# Mutating a nanobody against a flagellar rod protein

The target is the flagellar basal body rod protein N-terminal domain-containing protein from Alphaproteobacteria.

Target sequence: MFNDIKILQNMSALASHAEKRHALIAENIANADTPGFKAKDLQPFSEIYKKAAQNGQKIGALEAKVQLMEAGDIASPNGNTVSLEQQTMLAAQTKGEHEMALAVYRKTLEMMKMAIGKNI

Starting nanobody, numbered sequentially along the chain: QVQLVESGGGMVQPGGSLRLSCAASGFTFSDYIMSWVRRAPGKGPEWVSDIDPFGVFIYYADSVKGRFTISRDNAKNTLYLQMNSLKPEDTALYYCVKFAVYGDEESLSWGQGTQVTVSS

A model of the two together, with the target as the first chain:
């Protein structure tokens, strides 16, 4: 059964994933003109969450893999696969995930402290 | 069984610094929110700081913001509190707390505390 401590642990893990993903996006953007550079992304959090549940593992025991992004078509003539438009959209999405995780974490933690905090 | 052992307290003059440590054992440290709680003479407990399992969400009480820094080393099962610009009102017994709720308030685990005394 889902409970408050699992919400906090899951939001912590989601935010950590988002921070790592954001770092990869920043690297991609920094290398948008680098010949031969291949854009990278992080294994989706939903896959890690599902795998942890299937294996009876804790979410923190699984590491998201860095993966090459699917380019679809052939890269630019210099071999670079970075799309700045795509990377900018992914950066915004990742920031939104992090902000949502923070909001849920803080509210849940505040509620738990109120429930516990009478006679510590 | 869960054990939390605080160290690093002592006597220091106003403006001084101390670094508290908490050695944790008997549980999977990297899964849990960890907290510092202090009890000043004649006062009830105060939540000083919290840190999530991945170190991405950190809370500080208003009275210590900008002066204290919480951190954790999950590889060493150790929680830290760096205390700078110490004031007489920081004098307290500081406890390392494993923040986990299985339902009742008894789900919190406390160390024995380490004394911090700030005085001229």
């Amino acid at each position: 059964m889902f409970n408050d401590i699992k919400i906090l642990q899951n939001m912590s893990a989601l935010a950590s994933h988002a921070e790592k993903r954001h770092a990869l996006i920043a690297e991609n953007i920094a290398n948008a003109d680098t010949p031969g550079f291949k854009a990278k992304d992080l294994q989706p959090f939903s896959e890690i969450y599902k795998k942890a549940a299937q294996n009876g593992q804790k979410i923190g025991a699984l590491e998201a893999k860095v993966q090459l992004m699917e380019a679809g078509d052939i890269a630019s003539p210099n071999g670079n696969t970075v799309s700045l438009e795509q990377q900018t959209m992914l950066a915004a999405q990742t920031k939104g995930e992090h902000e949502m995780a923070l909001a849920v974490y803080r509210k849940t933690l505040e509620m738990m402290k109120m429930a516990i905090g009478k006679n510590i | 069984q869960v054990q939390l052992v605080e160290s690093g307290g002592g006597m220091v003059q106003p403006g001084g610094s101390l670094r508290l440590s908490c050695a944790a054992s008997g549980f999977t440290f990297s899964d849990y929110i960890m907290s510092w709680v202090r009890r000043a003479p004649g006062k009830g407990p105060e939540w000083v700081s919290d840190i999530d399992p991945f170190g991405v969400f950190i809370y500080y009480a208003d009275s210590v913001k900008g002066r204290f820094t919480i951190s954790r080393d999950n590889a060493k099962n150790t929680l830290y509190l760096q205390m700078n610009s110490l004031k007489p009102e920081d004098t307290a017994l500081y406890y390392c707390v494993k923040f986990a709720v299985y339902g009742d308030e008894e789900s919190l685990s406390w160390g024995q505390g380490t004394q911090v005394t700030v005085s001229s």

Every statement about binding here rests on computed assessments of predicted structures, not on measurements.

## A100G and E106P

Q: What happens when the binder's CDR3 loop takes A100G and E106P together?

A: Predicted binding is greatly improved, and this mutant becomes the incumbent, the design to beat. E106 has no steady target contact, whereas P106 rests against target I116. Position 100 only grazes target I5, before and after. Elsewhere, binder P53 gains contact with target S12, while binder F99 loses target M112. A nonpolar ring plausibly suits I116 better than a charged glutamate, although neither mutation is tested alone.

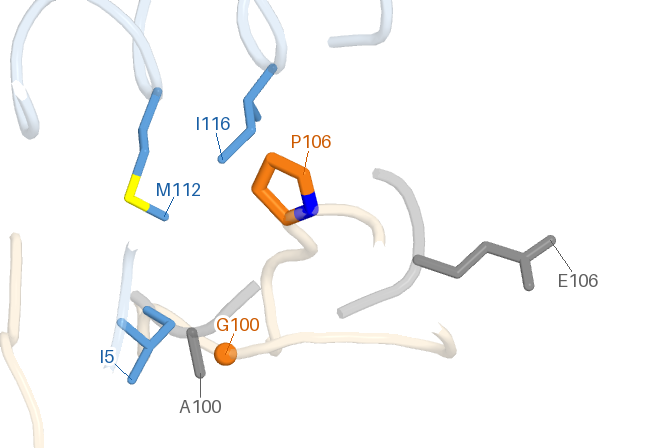
E106P and A100G, with the old binder laid onto the new pose, showing old side chains in gray, new ones in orange, and target I5, M112 and I116 in blue. The close-ups each come from a single predicted structure, whose polar contacts are dashed; the discussion ignores those that don't recur across predictions.

## I33L and D52P

Q: How does the incumbent respond to I33L in CDR1 with D52P in CDR2?

A: The mutant is far less likely to bind, by the model, and is discarded. In the incumbent, I33 touches target L8 and Y105, while D52 lies against Y105 and hydrogen-bonds to target S12. Proline's side chain cannot form that bond, a possible cause, but the mutant has no reliable pose to inspect.

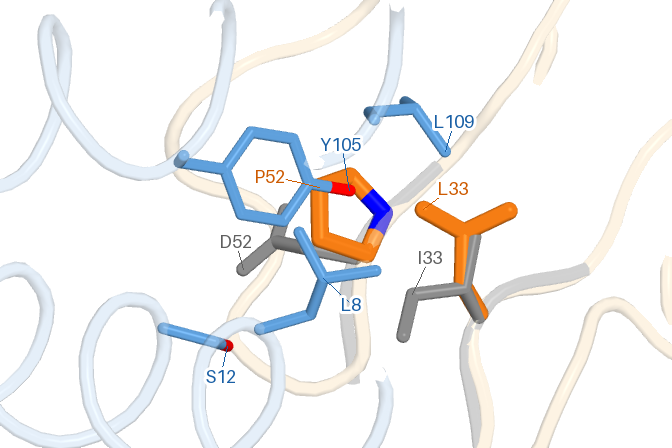
D52P and I33L, laid onto the earlier pose beside target L8, S12, Y105 and L109.

## D31N and F54K

Q: What about D31N in CDR1 with F54K in CDR2?

A: The pair is predicted to be severely damaging, so the incumbent stays. Binder D31 forms a salt bridge with target K58 and a backbone hydrogen bond to Q9, and binder F54 covers target S12, A13, S16 and G60. Removing an acid and adding a lysine near K58 may be electrostatically unfavorable, though the model cannot place this mutant with confidence.

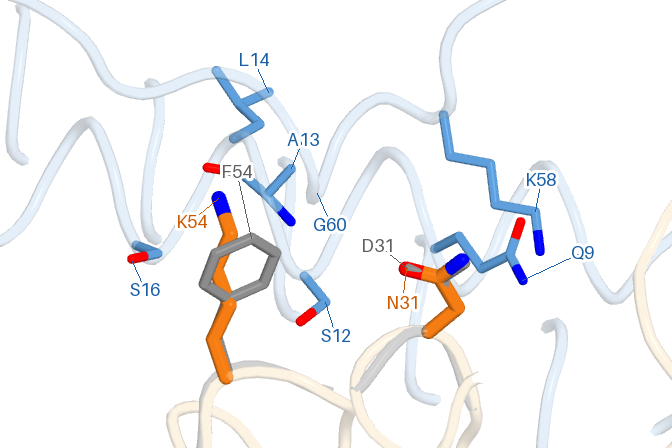
F54K and D31N, laid onto the earlier pose near target Q9, S12, A13, S16, K58 and G60.

## I33P

Q: What does I33P do on its own in CDR1?

A: It is predicted to be advantageous and is carried forward. P33 keeps the isoleucine's contact with target L8 but gives up Y105. Meanwhile, binder D50 reaches target L109, and binder F99 regains target M112. The compact ring may let neighboring side chains settle closer to the target helix.

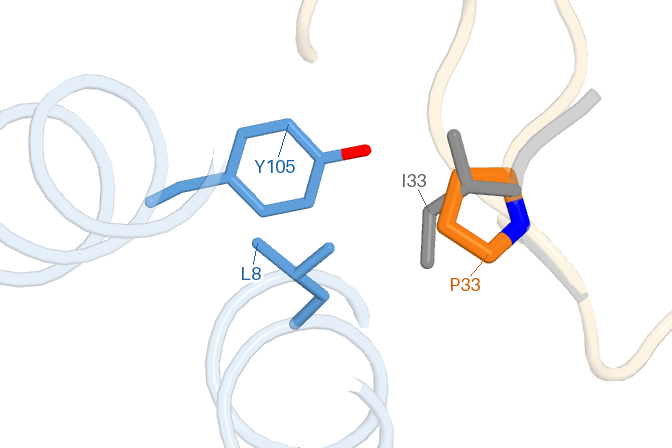
I33P beside target L8 and Y105.

## D104G

Q: Does removing a CDR3 charge through D104G matter?

A: Predicted binding is essentially unchanged, and the incumbent keeps D104. The aspartate only brushes target M1, and glycine makes no lasting contact, so there seems little to gain or lose.

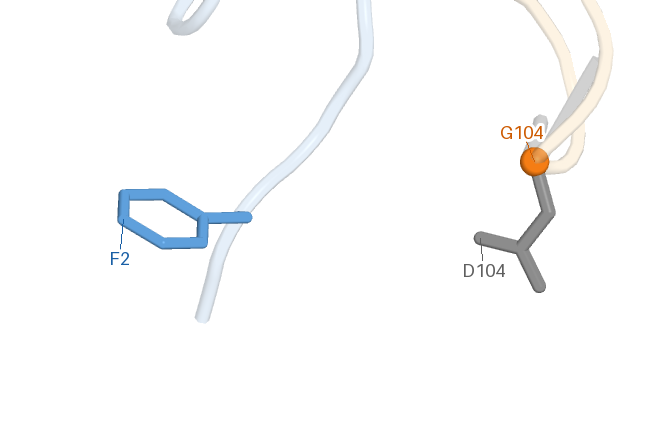
D104G with target F2.

## L108Y

Q: What follows when L108Y puts an aromatic ring late in CDR3?

A: Predicted binding is reduced, and leucine stays. L108 touches target I116, while tyrosine touches both I116 and I120. The contacts do not explain the decline, but they show that reaching more of the target need not help.

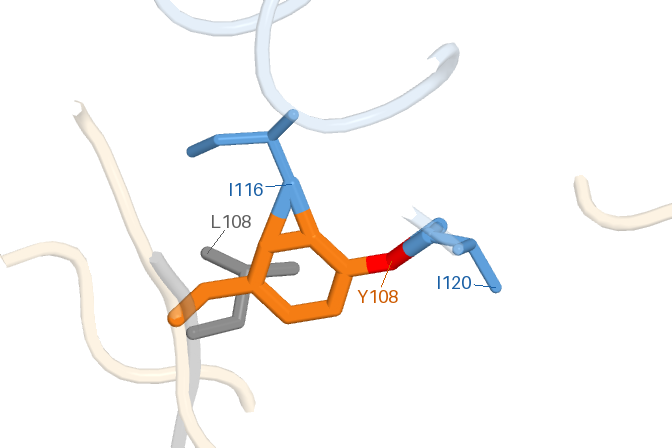
L108Y beside target I116 and I120.

## D50P and D104S

Q: Suppose two aspartates go at once, through D50P in CDR2 and D104S in CDR3?

A: By the model, this mutant is much less likely to bind, and it is dropped. D50's salt bridge to target K113 and its contact with L109 disappear. The binder adopts a different pose, with P50 against target M100 and V104, and position 104 grazing target R106 instead of M1. Since D104G is tolerated, suspicion falls on D50P, which removes a charge and restricts the backbone.

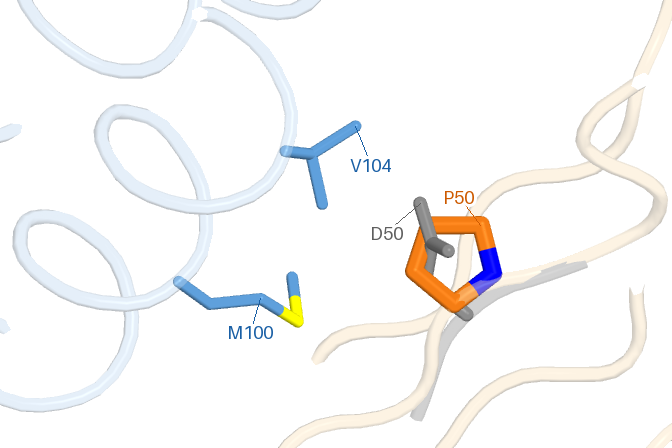
D50P with target M100 and V104, the old binder laid onto the new pose.

## P53G and D104F

Q: How do P53G in CDR2 and D104F in CDR3 fare?

A: Predicted binding is sharply reduced, leaving the incumbent in place. Beforehand, P53 sits against target S12 and D104 hardly reaches target M1; afterwards, no dependable pose emerges. Glycine might loosen CDR2, or phenylalanine might be too bulky for its surroundings, but the effects cannot be separated.

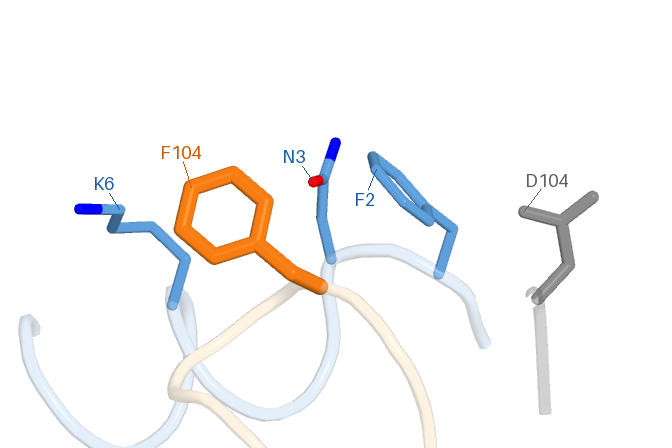
D104F, laid onto the earlier pose near target F2, N3 and K6.

## F57D

Q: What if F57D exchanges a CDR2 ring for an acid?

A: This is predicted to be highly damaging and is not kept. F57 nestles among target A15, A101, L102 and Y105, whereas aspartate finds no steady partner. The pose shifts, and binder D31, P45 and V56 lose, respectively, the salt bridge to target K58 and the contacts with target I120 and E19. This largely nonpolar patch appears to need a hydrophobic surface that aspartate cannot supply.

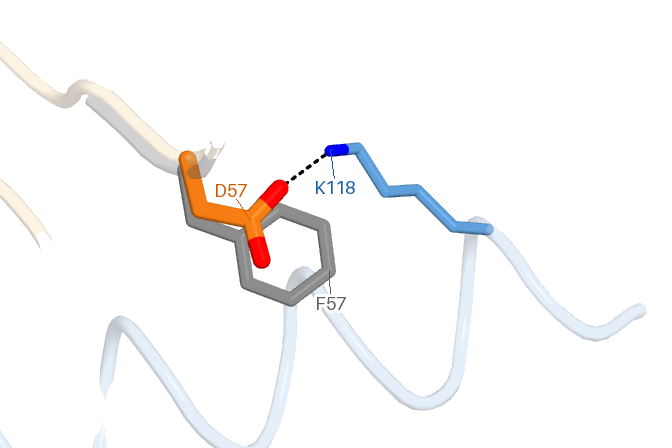
F57D with target K118, the old binder laid onto the new pose.

## F54K and V56N

Q: Where do F54K and V56N, both in CDR2, leave the design?

A: It is far less likely to bind, by the model, so the incumbent stands. F54 contacts target S12, A13 and S16, and V56 contacts target S16 and E19. In the mutant's different pose, K54 has no stable contact and N56 meets target H22. Both mutants carrying F54K do badly, which suggests lysine is unsuitable here, though it is never isolated.

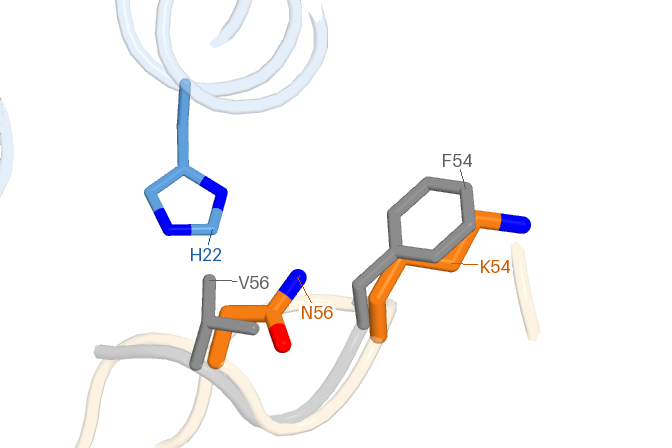
F54K and V56N with target H22, the old binder laid onto the new pose.

## Y32M and F99P

Q: What comes of replacing two aromatics, with Y32M in CDR1 and F99P in CDR3?

A: The pair is predicted to be tolerated, without displacing the incumbent. M32 keeps the tyrosine's contact with target I5. F99 spans target L109, M112, K113 and I116, while P99 touches I5 and M112. Binder Y59 newly meets target Y105, R106 and L109, which may compensate.

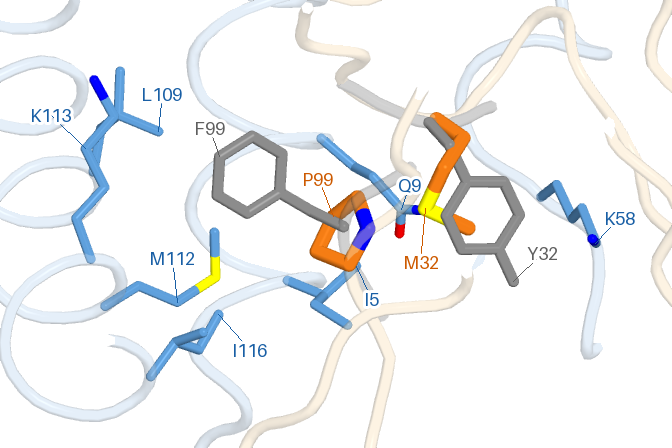
F99P and Y32M among target I5, K58, L109, M112, K113 and I116.

## V101Y and G103A

Q: How does adding bulk to CDR3 with V101Y and G103A turn out?

A: Predicted binding is reduced, and neither mutation is kept. Glancing contacts become firmer, with Y101 on target I5 and A103 on target F2. Binder F99 also gains target I5 but loses K113, and binder P106 loses target I116. The loop seems to engage the target's N-terminus at the expense of its C-terminal helix.

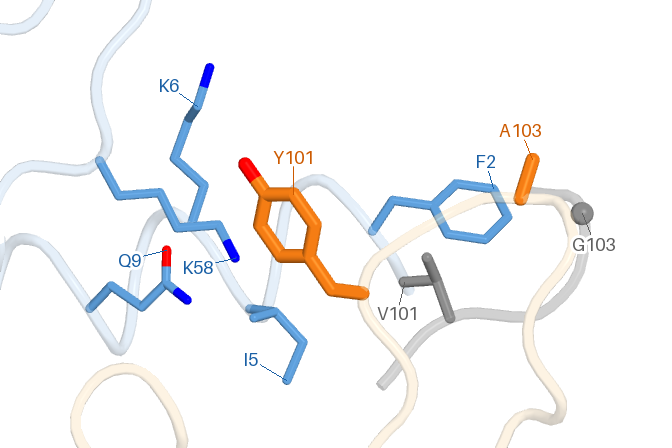
V101Y and G103A near target F2, I5, K6 and Q9, the old binder laid onto the new pose.

## F57Y and F99W

Q: And if two phenylalanines change, through F57Y in CDR2 and F99W in CDR3?

A: The mutant is more likely to bind, by the model, and becomes the incumbent. Y57 retains target L102 and Y105 and trades A15 and A101 for R106. W99 meets the same target residues as F99: L109, M112, K113 and I116. Tryptophan may cover this mostly hydrophobic face more fully, and tyrosine's polar tip may suit the arginine, but either mutation or both could be responsible.

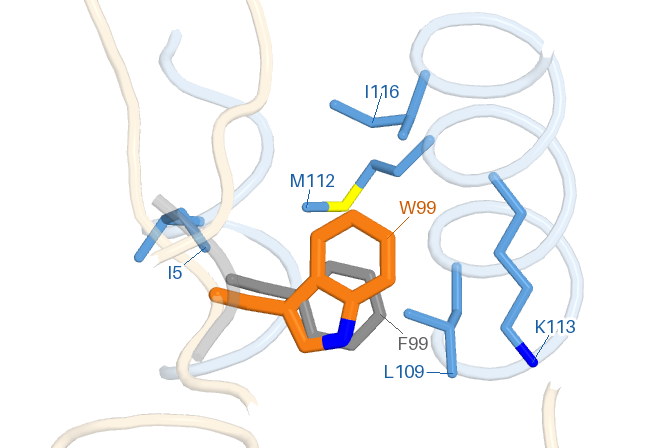
F99W among target I5, L109, M112, K113 and I116.

## Y32W and P106V

Q: What is the effect of Y32W in CDR1 with P106V in CDR3?

A: Predicted binding is about the same, so the incumbent remains. W32 still touches target I5 but lacks the tyrosine's hydrogen bond to target K58. V106 contacts target I5 and M112, where proline contacts M112 and I116. Another small nonpolar residue can apparently stand in for proline.

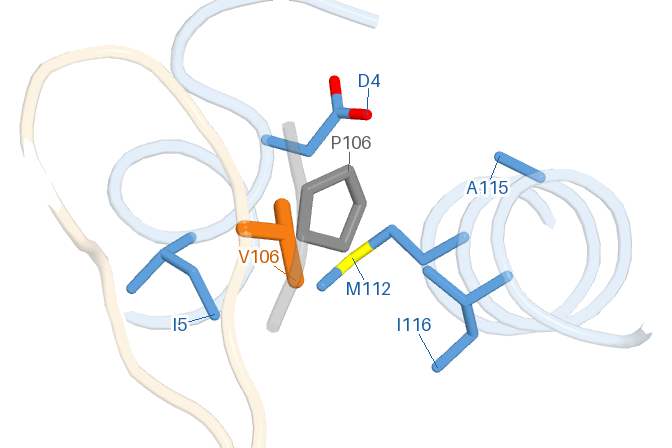
P106V near target D4, I5, M112, A115 and I116.

## V56T

Q: Does introducing a hydroxyl into CDR2 with V56T make a difference?

A: The mutation is predicted to be tolerated, but is not adopted. Threonine and valine both lie against target A15, S16 and E19, probably because they share a branched shape and a similar size.

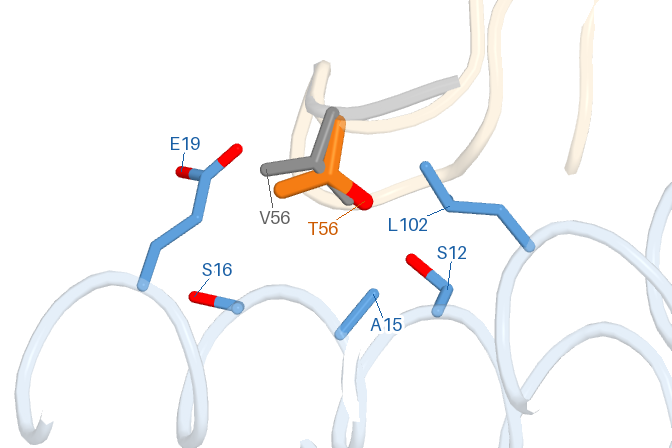
V56T beside target A15, S16 and E19.

## P53N and Y57I

Q: What happens when CDR2 takes P53N and Y57I?

A: Predicted binding is effectively unchanged, and the incumbent holds. N53 keeps proline's contact with target S12 and gains a backbone hydrogen bond to it, as binder F54 loses its own. I57 retains target L102 and Y105 and swaps R106 for A15, while binder Y59 picks up target Y105, R106 and L109. Set beside F57D, this suggests that position 57 needs hydrophobic bulk more than aromaticity.

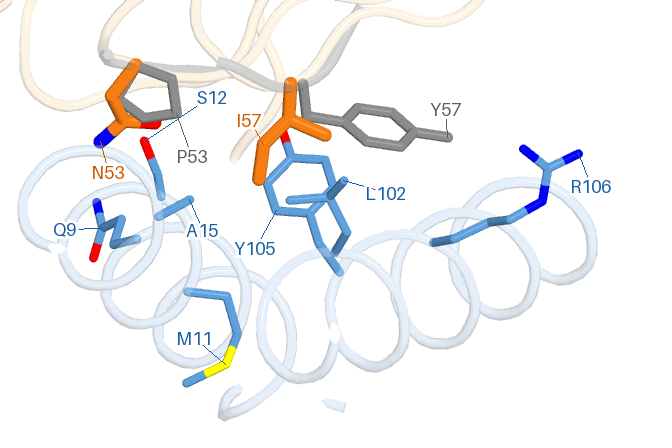
Y57I and P53N near target S12, A15, L102, Y105 and R106.

## D50K and V101I

Q: How does the design take D50K in CDR2 with V101I in CDR3?

A: The combination is predicted to be very damaging and is rejected. In the incumbent, D50 touches target L109 and pairs with K113, while V101 rests on target N3 and I5. The mutant yields no trustworthy pose. Repulsion between the new lysine and target K113 is the likelier cause, although V101I cannot be excluded.

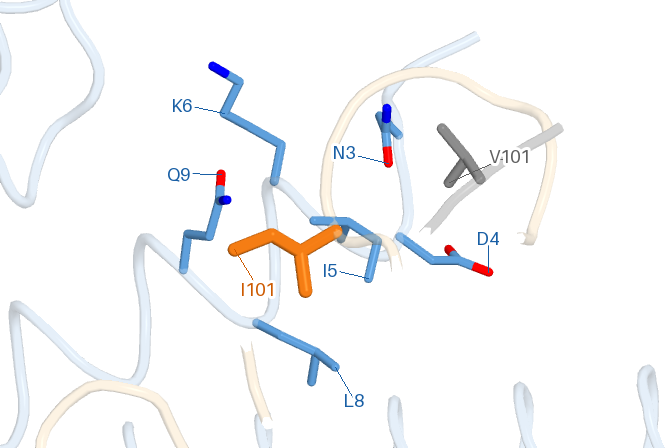
V101I, laid onto the earlier pose near target N3, I5, L8 and Q9.

## F54G

Q: What if F54G removes a CDR2 side chain altogether?

A: Predicted binding is roughly unchanged, and the incumbent keeps F54. Glycine loses the ring's packing against target S12, A13, S16 and G60 but preserves the backbone hydrogen bond to S12. Binder Y32 also loses its hydrogen bond to target K58, and binder V56 its contact with target S16. The ring appears dispensable, so the F54K mutants probably suffer from the lysine itself or from their accompanying mutations.

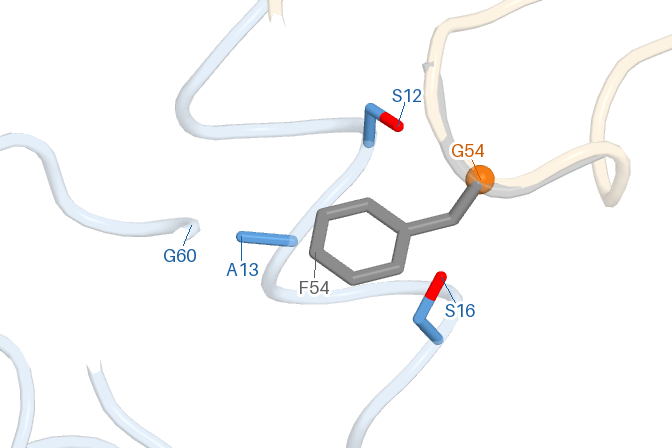
F54G beside target S12, A13, S16 and G60.

## The resulting design

The best design carries I33P, F57Y, F99W, A100G and E106P. By the model, it is far more likely to bind than the starting nanobody, and its interface is confidently predicted.

Final sequence: QVQLVESGGGMVQPGGSLRLSCAASGFTFSDYPMSWVRRAPGKGPEWVSDIDPFGVYIYYADSVKGRFTISRDNAKNTLYLQMNSLKPEDTALYYCVKWGVYGDEPSLSWGQGTQVTVSS

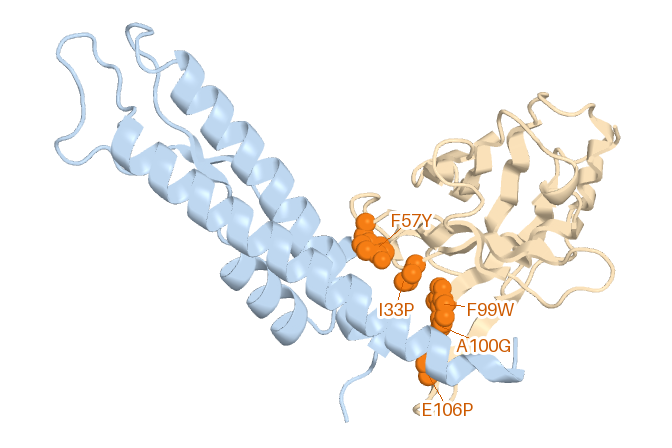
The whole final complex, with the target pale blue, the binder pale orange and the side chains that differ from the start as orange spheres.

## What this target wants from a binder

The predictions favor nonpolar cover along the target's C-terminal helix. Binder W99 lies across target L109, M112, K113 and I116, supported by leucine at 108 and a small nonpolar residue at 106. Binder position 57 does best with a substantial hydrophobic side chain against target L102 and Y105. Framework residues V37, P45, W47 and W110 surround target I120, though no mutant tests them.

At binder position 33, against target I5 and L8, compact proline is favored over isoleucine. The predictions also support keeping binder D50 opposite target K113 and binder D52 hydrogen-bonded to target S12, although that evidence comes from paired mutations. There is more freedom at binder positions 32, 54, 56 and 104, each of which accepts at least one substitute.

The predictions argue against an acid at binder position 57 and tyrosine at 108. Less directly, they disfavor lysine at 50 or 54, proline at 50 or 52, P53G combined with D104F, and added bulk at 101 and 103 together.